Mutating an antibody Fv against a Fusobacterium head decoration protein

The target was a head decoration protein from Fusobacterium, possibly a single domain of it: MSNNVKFTNQEKQIFYGNYPLISEALVVKTAVKEGDVIGVDTSGNYGKYDEVTYTTPYAIAYEAGEVDKSCSCILTAYLMESFVLLPETADKKLKLKQELRKISLFLK

The starting design was an antibody Fv: VH: EVQLVESGGGLVQPGGSLRLSCAASGFTVSFGRMHWVRQAPGKGLEWVASINVDRGRIYYADSVKGRFTISADTSKNTAYLQMNSLRAEDTAVYYCARSQSSEGMKYWGQGTLVTVSS VL: DIQMTQSPSSLSASVGDRVTITCRASQSIFMFLAWYQQKPGKAPKLLIYSATSLLSGVPSRFSGSRSGTDFTLTISSLQPEDFATYYCQQKLLFPRTFGQGTKVEIK

Folding the sequences together gives this model.
Amino acid sequence: MSNNVKFTNQEKQIFYGNYPLISEALVVKTAVKEGDVIGVDTSGNYGKYDEVTYTTPYAIAYEAGEVDKSCSCILTAYLMESFVLLPETADKKLKLKQELRKISLFLK
Amino acid sequence: EVQLVESGGGLVQPGGSLRLSCAASGFTVSFGRMHWVRQAPGKGLEWVASINVDRGRIYYADSVKGRFTISADTSKNTAYLQMNSLRAEDTAVYYCARSQSSEGMKYWGQGTLVTVSS
Amino acid sequence: DIQMTQSPSSLSASVGDRVTITCRASQSIFMFLAWYQQKPGKAPKLLIYSATSLLSGVPSRFSGSRSGTDFTLTISSLQPEDFATYYCQQKLLFPRTFGQGTKVEIK
Repeated sequence: MSNNVKFTNQEKQIFYGNYPLISEALVVKTAVKEGDVIGVDTSGNYGKYDEVTYTTPYAIAYEAGEVDKSCSCILTAYLMESFVLLPETADKKLKLKQELRKISLFLK
Repeated sequence: EVQLVESGGGLVQPGGSLRLSCAASGFTVSFGRMHWVRQAPGKGLEWVASINVDRGRIYYADSVKGRFTISADTSKNTAYLQMNSLRAEDTAVYYCARSQSSEGMKYWGQGTLVTVSS
Repeated sequence: DIQMTQSPSSLSASVGDRVTITCRASQSIFMFLAWYQQKPGKAPKLLIYSATSLLSGVPSRFSGSRSGTDFTLTISSLQPEDFATYYCQQKLLFPRTFGQGTKVEIK
């Protein structure tokens, strides 16, 4: 546990170009971090994307969101890939990026 | 109850250093964003720095870049602003603030005064 | 950087008046705008987020609206406790930027 980590002066770009940005406040059923992929379940509830419950990608969390609270989310944009929290496994990462592209979330 | 308490302000000579602390309770500083916002006497609000600990994302205002360092100690649930090479124009009340979800800076501390003068 | 231009810089009004404060962004910020109230000697207080959403516990006489890059805070019937300075803030990009502030004085 890195309790005493001191972050250096690093600034990272979030968007890589202009695309019509659409945002929506979504009530989430799971805690989410800035950059998490938001998925929807079969009942229409939103939460952190996974392969079990929230299996249909929908948006990216722009800010951290608490359970049962409104979270500012990005539905469409040109986003830096480094902003988005993607699976570490190359196959899962590629598959999720392809799904996000289908909903106008373009990662570079 | 969410609370933010700043400390560490005071009088300092130009070129000197101070470290401000923002002790947080009612939430963990690693979740969401912590901010420093300052207000010079009789002036408006100026954003200074922000940190998201979980994402390792840190941002600074151009006026303080290279001189100030925002950090956090998760074991103490405390954010910090290390201020070096202080100038007279850095004289202000420094607030820490927290933003979460879609609500902007909902929680603010009481502020701590930093005076930089010869 | 996104510049937030707030007007007027000050105004005087009577209890019961409708007060309107405007804020213009130098580029599109969509709905990523907040309004704050600050009383002398106190920290700022969030009133409105996402341009139009009233924070829980804020009186319903406060409202926010957007037309393109122009944002408006309206107080429908000014009360003695509304004597304060008001700031808009964009929250789309870093650096975060505030408007210059509007001081509301009650006659």

Residues are numbered sequentially along each chain, not by an antibody scheme. All structures and changes in binding came from computation, not experiment.

At the start, heavy-chain R33, N52, R55 and R57 converged on target E34, and heavy-chain F31 lay against target A64, G65 and E66. The heavy-chain CDR-H3 loop hydrogen-bonded to target A64, E66 and S70. Light-chain F30, F32 and L93 covered a patch including target F15, L21 and Y62, while light-chain K91 paired with target E63.

Step 1. Light-chain K to Y at position 91 gave weaker predicted binding and was dropped. The lysine had formed a salt bridge with target E63, which a neutral tyrosine cannot do. The mutant could not be placed reliably, so its contacts were unknown.

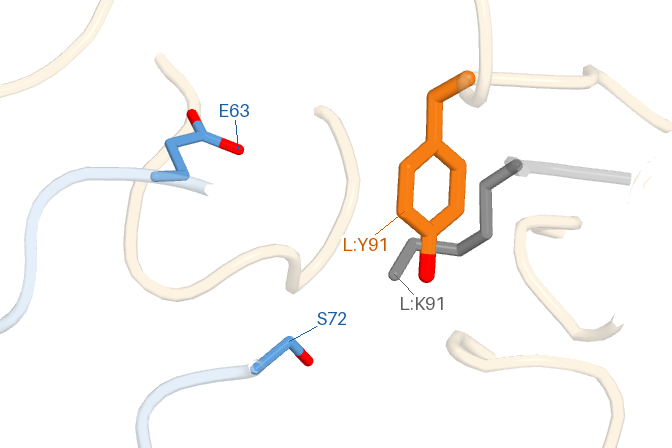
Light-chain K to Y at position 91 near target E63 and S72, with the old side chain gray, the new one orange and target residues blue. These views use one predicted model apiece and draw its polar contacts as dashes; a bond that most other predictions lack is treated as absent in the text.

Step 2. Heavy-chain V to D at position 53, R to K at 55 and R to Y at 57 made the modelled interface deteriorate sharply, and were discarded. V53 had no stable contact, but both arginines had paired with target E34 and hydrogen-bonded to the target backbone. Disrupting that network may have been costly, though no trustworthy pose emerged and no mutation could be singled out.

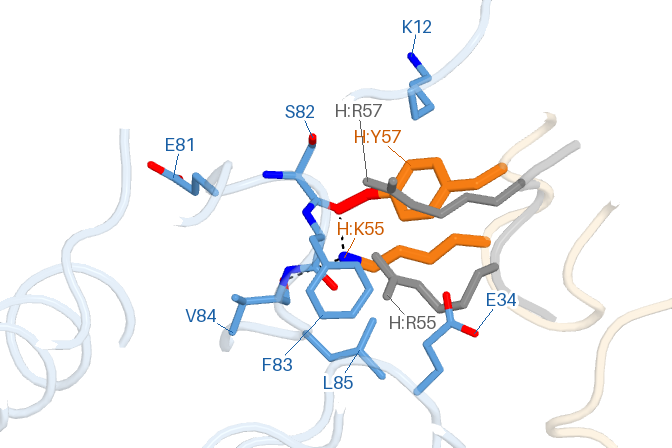
Heavy-chain R to K at position 55 and R to Y at 57, with target K12, E34, S82 and F83.

Step 3. Heavy-chain Q to A at position 100 and M to S at 105, with light-chain M to I at 31, strengthened predicted binding and gave a new working design. Light-chain I31 rested against target S23 and E24, where methionine had made no lasting contact. Heavy-chain A100 gave up a hydrogen bond to target E66, and position 105 stayed off the interface. The added packing may have helped, but was not tested alone.

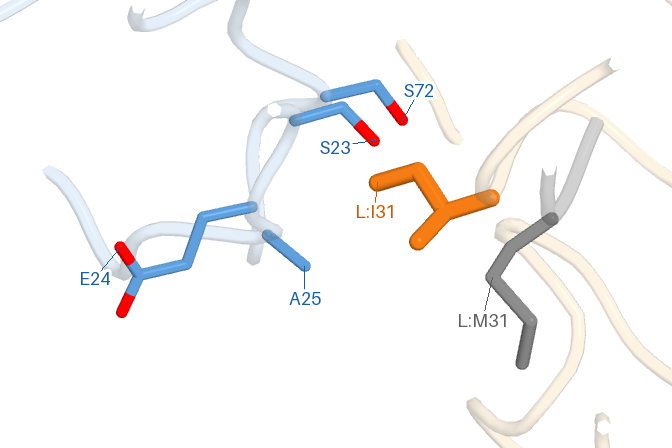
Light-chain M to I at position 31, with target S23, E24 and A25.

Step 4. With heavy-chain G to S at position 104 and light-chain F to Y at 30, the modelled interface improved, and both were kept. The serine only grazed target E66, and the tyrosine lay on target L21 as phenylalanine had. Heavy-chain F31 gained contact with target V32, but these small shifts did not clearly explain the result.

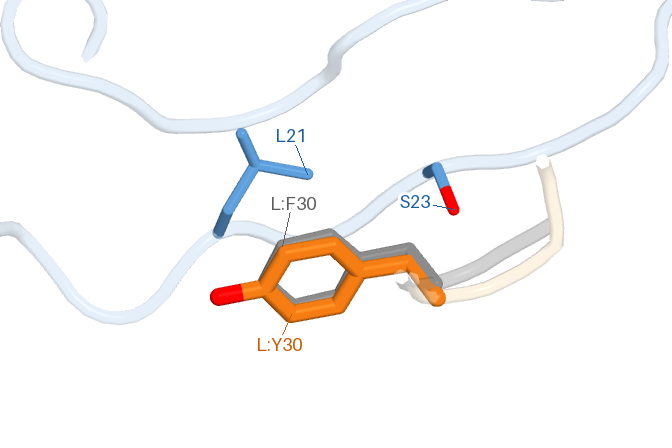
Light-chain F to Y at position 30, with target L21 and S23.

Step 5. Light-chain K to Y at position 91, tried on this newer design, was expected to give a much weaker binder and was rejected. Both side chains only brushed target Y62 and E63, so a broken salt bridge was not the explanation here. Together with step 1, this suggested a preference for positive charge or a slimmer side chain near target E63.

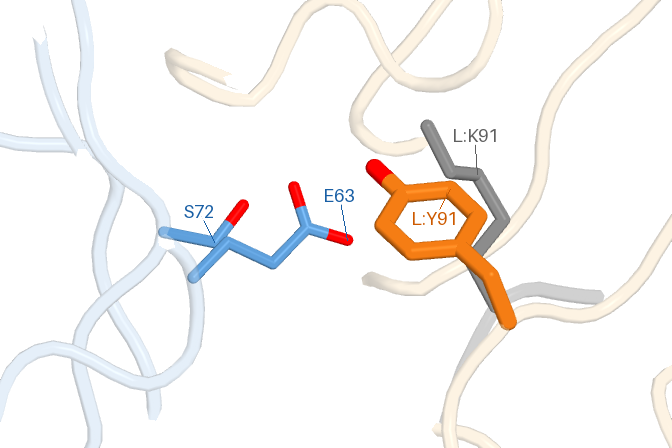
Light-chain K to Y at position 91, beside target E63 and S72.

Step 6. Heavy-chain S to T at position 104 and light-chain L to I at 92 weakened predicted binding and were dropped. Threonine, like serine, skimmed target E66. Isoleucine kept the packing and backbone hydrogen bond with target Y62 and also reached target F15. The contacts did not explain the loss, although both new side chains branch close to the backbone, which can strain a loop.

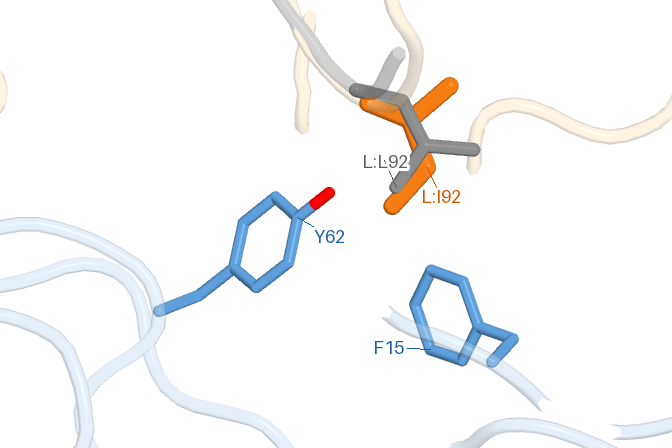
Light-chain L to I at position 92, with target F15 and Y62.

Step 7. Light-chain Y to M at position 30 left predicted binding essentially unchanged, so tyrosine stayed. Methionine also lay against target L21, suggesting that this contact did not need an aromatic ring.

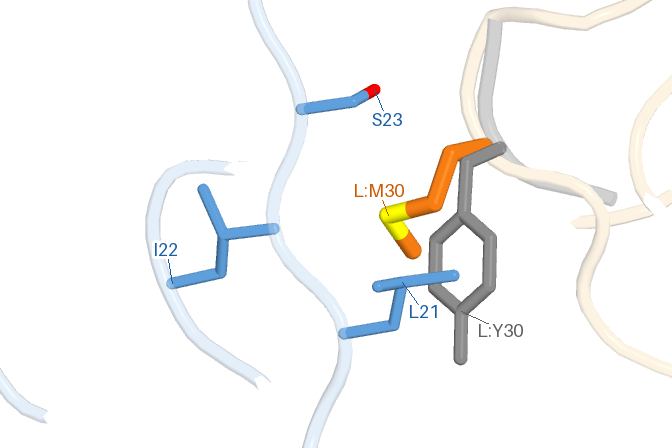
Light-chain Y to M at position 30, with target L21, I22 and S23.

Step 8. Light-chain Y to D at position 30 was expected to give a stronger binder and entered the working design. Aspartate kept the contact with target L21 and added hydrogen bonds to the side chain and backbone of target S23. Light-chain F32 and L92 also gained packing, but had done so in step 7 without benefit, making the hydrogen bonds the likelier cause.

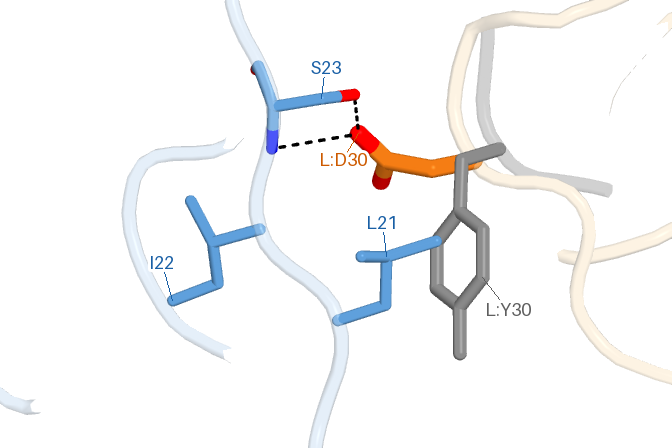
Light-chain Y to D at position 30, with target L21, I22 and S23.

Step 9. Heavy-chain I to Y at position 58 made little difference to predicted binding and was not kept. Isoleucine had grazed target E11, and the larger ring made only glancing contact with target V5, Q10 and E11.

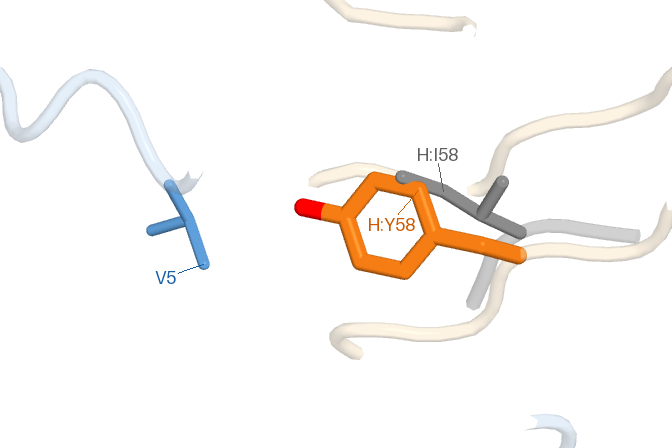
Heavy-chain I to Y at position 58, near target V5.

Step 10. After heavy-chain R to K at position 98, predicted binding held about steady, and arginine was retained. The shorter lysine lost the salt bridge to target E66, so that pairing apparently contributed little.

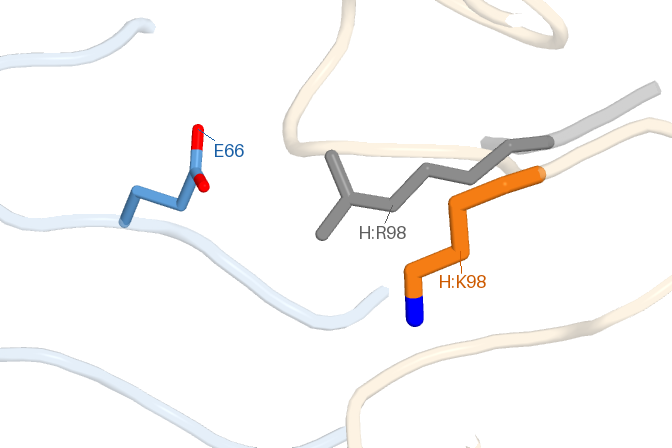
Heavy-chain R to K at position 98, near target E66.

Step 11. Heavy-chain G to K at position 32 and S to Y at 102 made predicted binding far weaker, and were discarded. The lysine gained a salt bridge to target E66, but neighboring heavy-chain F31 lost its packing on target A64, G65 and E66. The tyrosine lay on target K69 and S70, without serine's hydrogen bonds to target E63 and S72. Either loss could have outweighed the new charge pair.

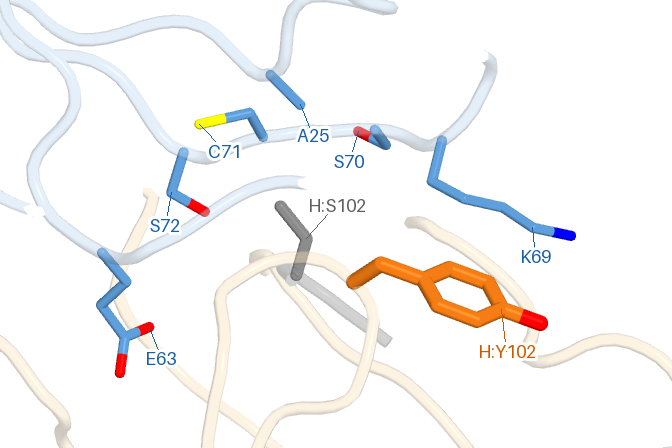
Heavy-chain S to Y at position 102, with target E63, K69, S70 and S72.

Step 12. With heavy-chain S to R at position 101, plus light-chain D to I at 30 and S to M at 50, the modelled interface deteriorated greatly, and none was kept. The arginine paired with target E66, while the backbone hydrogen bond to target A64 vanished and heavy-chain F31 and R98 lost hold of target E66. The methionine settled against target A25 and S72. The isoleucine could not make aspartate's hydrogen bonds to target S23, which probably accounted for part of the decline.

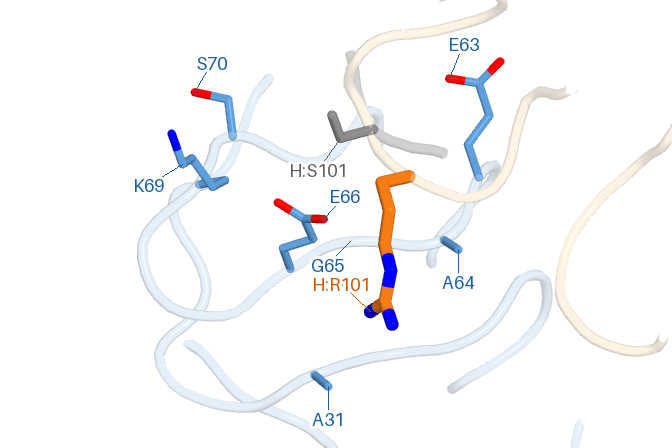
Heavy-chain S to R at position 101, with target A64, G65 and E66.

Step 13. Heavy-chain K to T at position 106 had no clear effect on predicted binding and was set aside. Neither residue made lasting contact with the target.

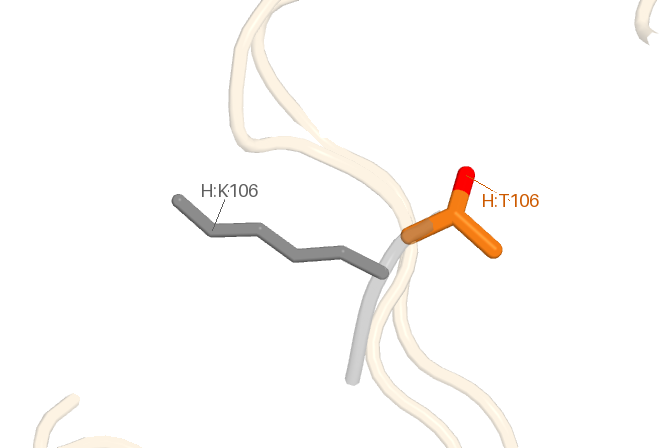
Heavy-chain K to T at position 106, with no target residue near enough to draw.

Step 14. Heavy-chain F to N at position 31 and S to H at 102 were expected to yield a weaker binder, and were dropped. Asparagine only skimmed target A64, where the phenyl ring had covered target A64 through E66. Histidine touched target E66, K69 and S70 but lacked the hydrogen bonds to target E63 and S72. As in step 11, the two losses could not be separated.

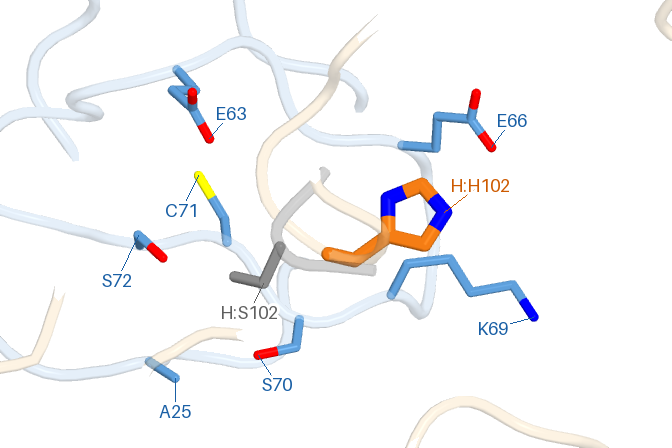
Heavy-chain S to H at position 102, with target E63, K69, S70 and S72.

Step 15. Heavy-chain R to I at position 57 left the modelled interface about as favorable as before, and arginine stayed. In this working design, arginine had rested against target K12 and F83 without a salt bridge, and isoleucine kept the K12 contact. The charge therefore seemed dispensable here.

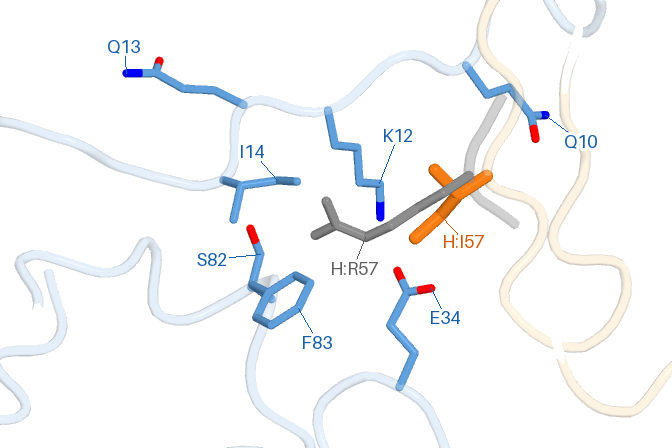
Heavy-chain R to I at position 57, with target K12, E34 and F83.

Step 16. Heavy-chain S to D at position 102 improved the modelled interface and was carried forward. Aspartate gave up the hydrogen bonds to target E63 and sat near its like charge. However, it fitted against target S70, C71 and S72, hydrogen-bonding to both serine side chains and the S72 backbone. A short carboxylate suits such donors, and these bonds probably outweighed the repulsion.

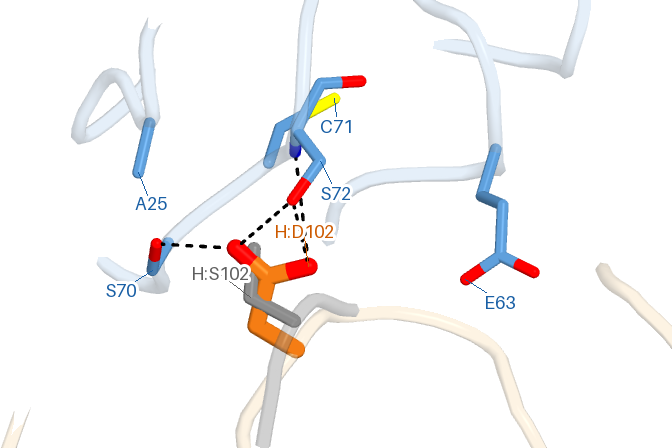
Heavy-chain S to D at position 102, with target E63, S70, C71 and S72.

Step 17. Heavy-chain V to P at position 53, S to F at 99 and D to S at 102 gave weaker predicted binding and were rejected. Proline lost valine's packing on target V5, and phenylalanine found no stable contact. Serine bonded to target E63 and S72 but let go of target S70 and C71. Step 16 suggested that this reversal contributed, though the other mutations may also have mattered.

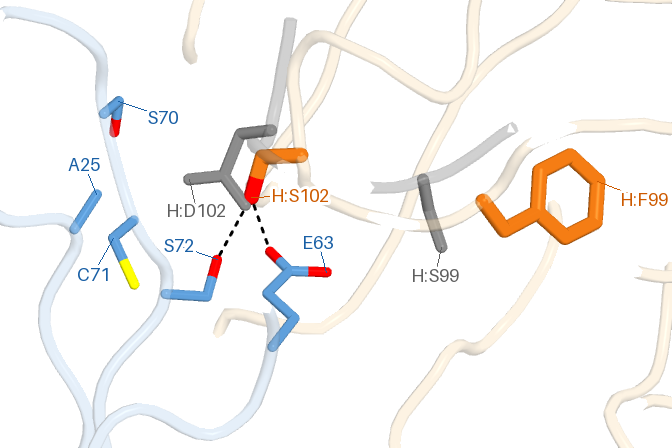
Heavy-chain D to S at position 102 and S to F at 99, with target E63, S70 and S72.

The best design came from step 16 and was expected to bind far more strongly than the start. It carried heavy-chain A100, D102, S104 and S105, and light-chain D30 and I31.

Its sequence was: VH: EVQLVESGGGLVQPGGSLRLSCAASGFTVSFGRMHWVRQAPGKGLEWVASINVDRGRIYYADSVKGRFTISADTSKNTAYLQMNSLRAEDTAVYYCARSASDESSKYWGQGTLVTVSS VL: DIQMTQSPSSLSASVGDRVTITCRASQSIDIFLAWYQQKPGKAPKLLIYSATSLLSGVPSRFSGSRSGTDFTLTISSLQPEDFATYYCQQKLLFPRTFGQGTKVEIK

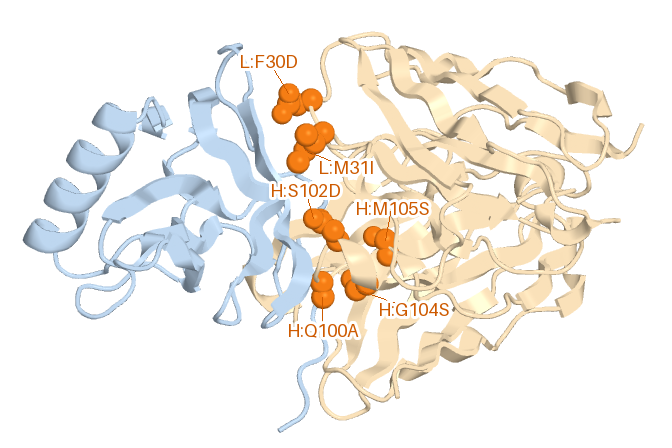
The final complex, with the target pale blue, the binder pale orange and side chains that differ from the start as orange spheres.

For this target, the predictions favored short hydrogen-bond acceptors facing its serines: aspartate at light-chain 30 for target S23, and at heavy-chain 102 for target S70 and S72. They also favored lysine over tyrosine at light-chain 91, near target E63. Less direct evidence supported keeping heavy-chain F31 over target A64 through E66, the heavy-chain R33, N52 and R55 cluster at target E34, and nonpolar light-chain residues at 31, 32, 92 and 93 against the patch around target L21, S23 and Y62. Heavy-chain 57, 58, 98 and 106 tolerated the substitutions tried. Rings at heavy-chain 102 and new positive charges facing target E66 appeared only in combinations with weaker predicted binding, so the predictions leaned toward avoiding both.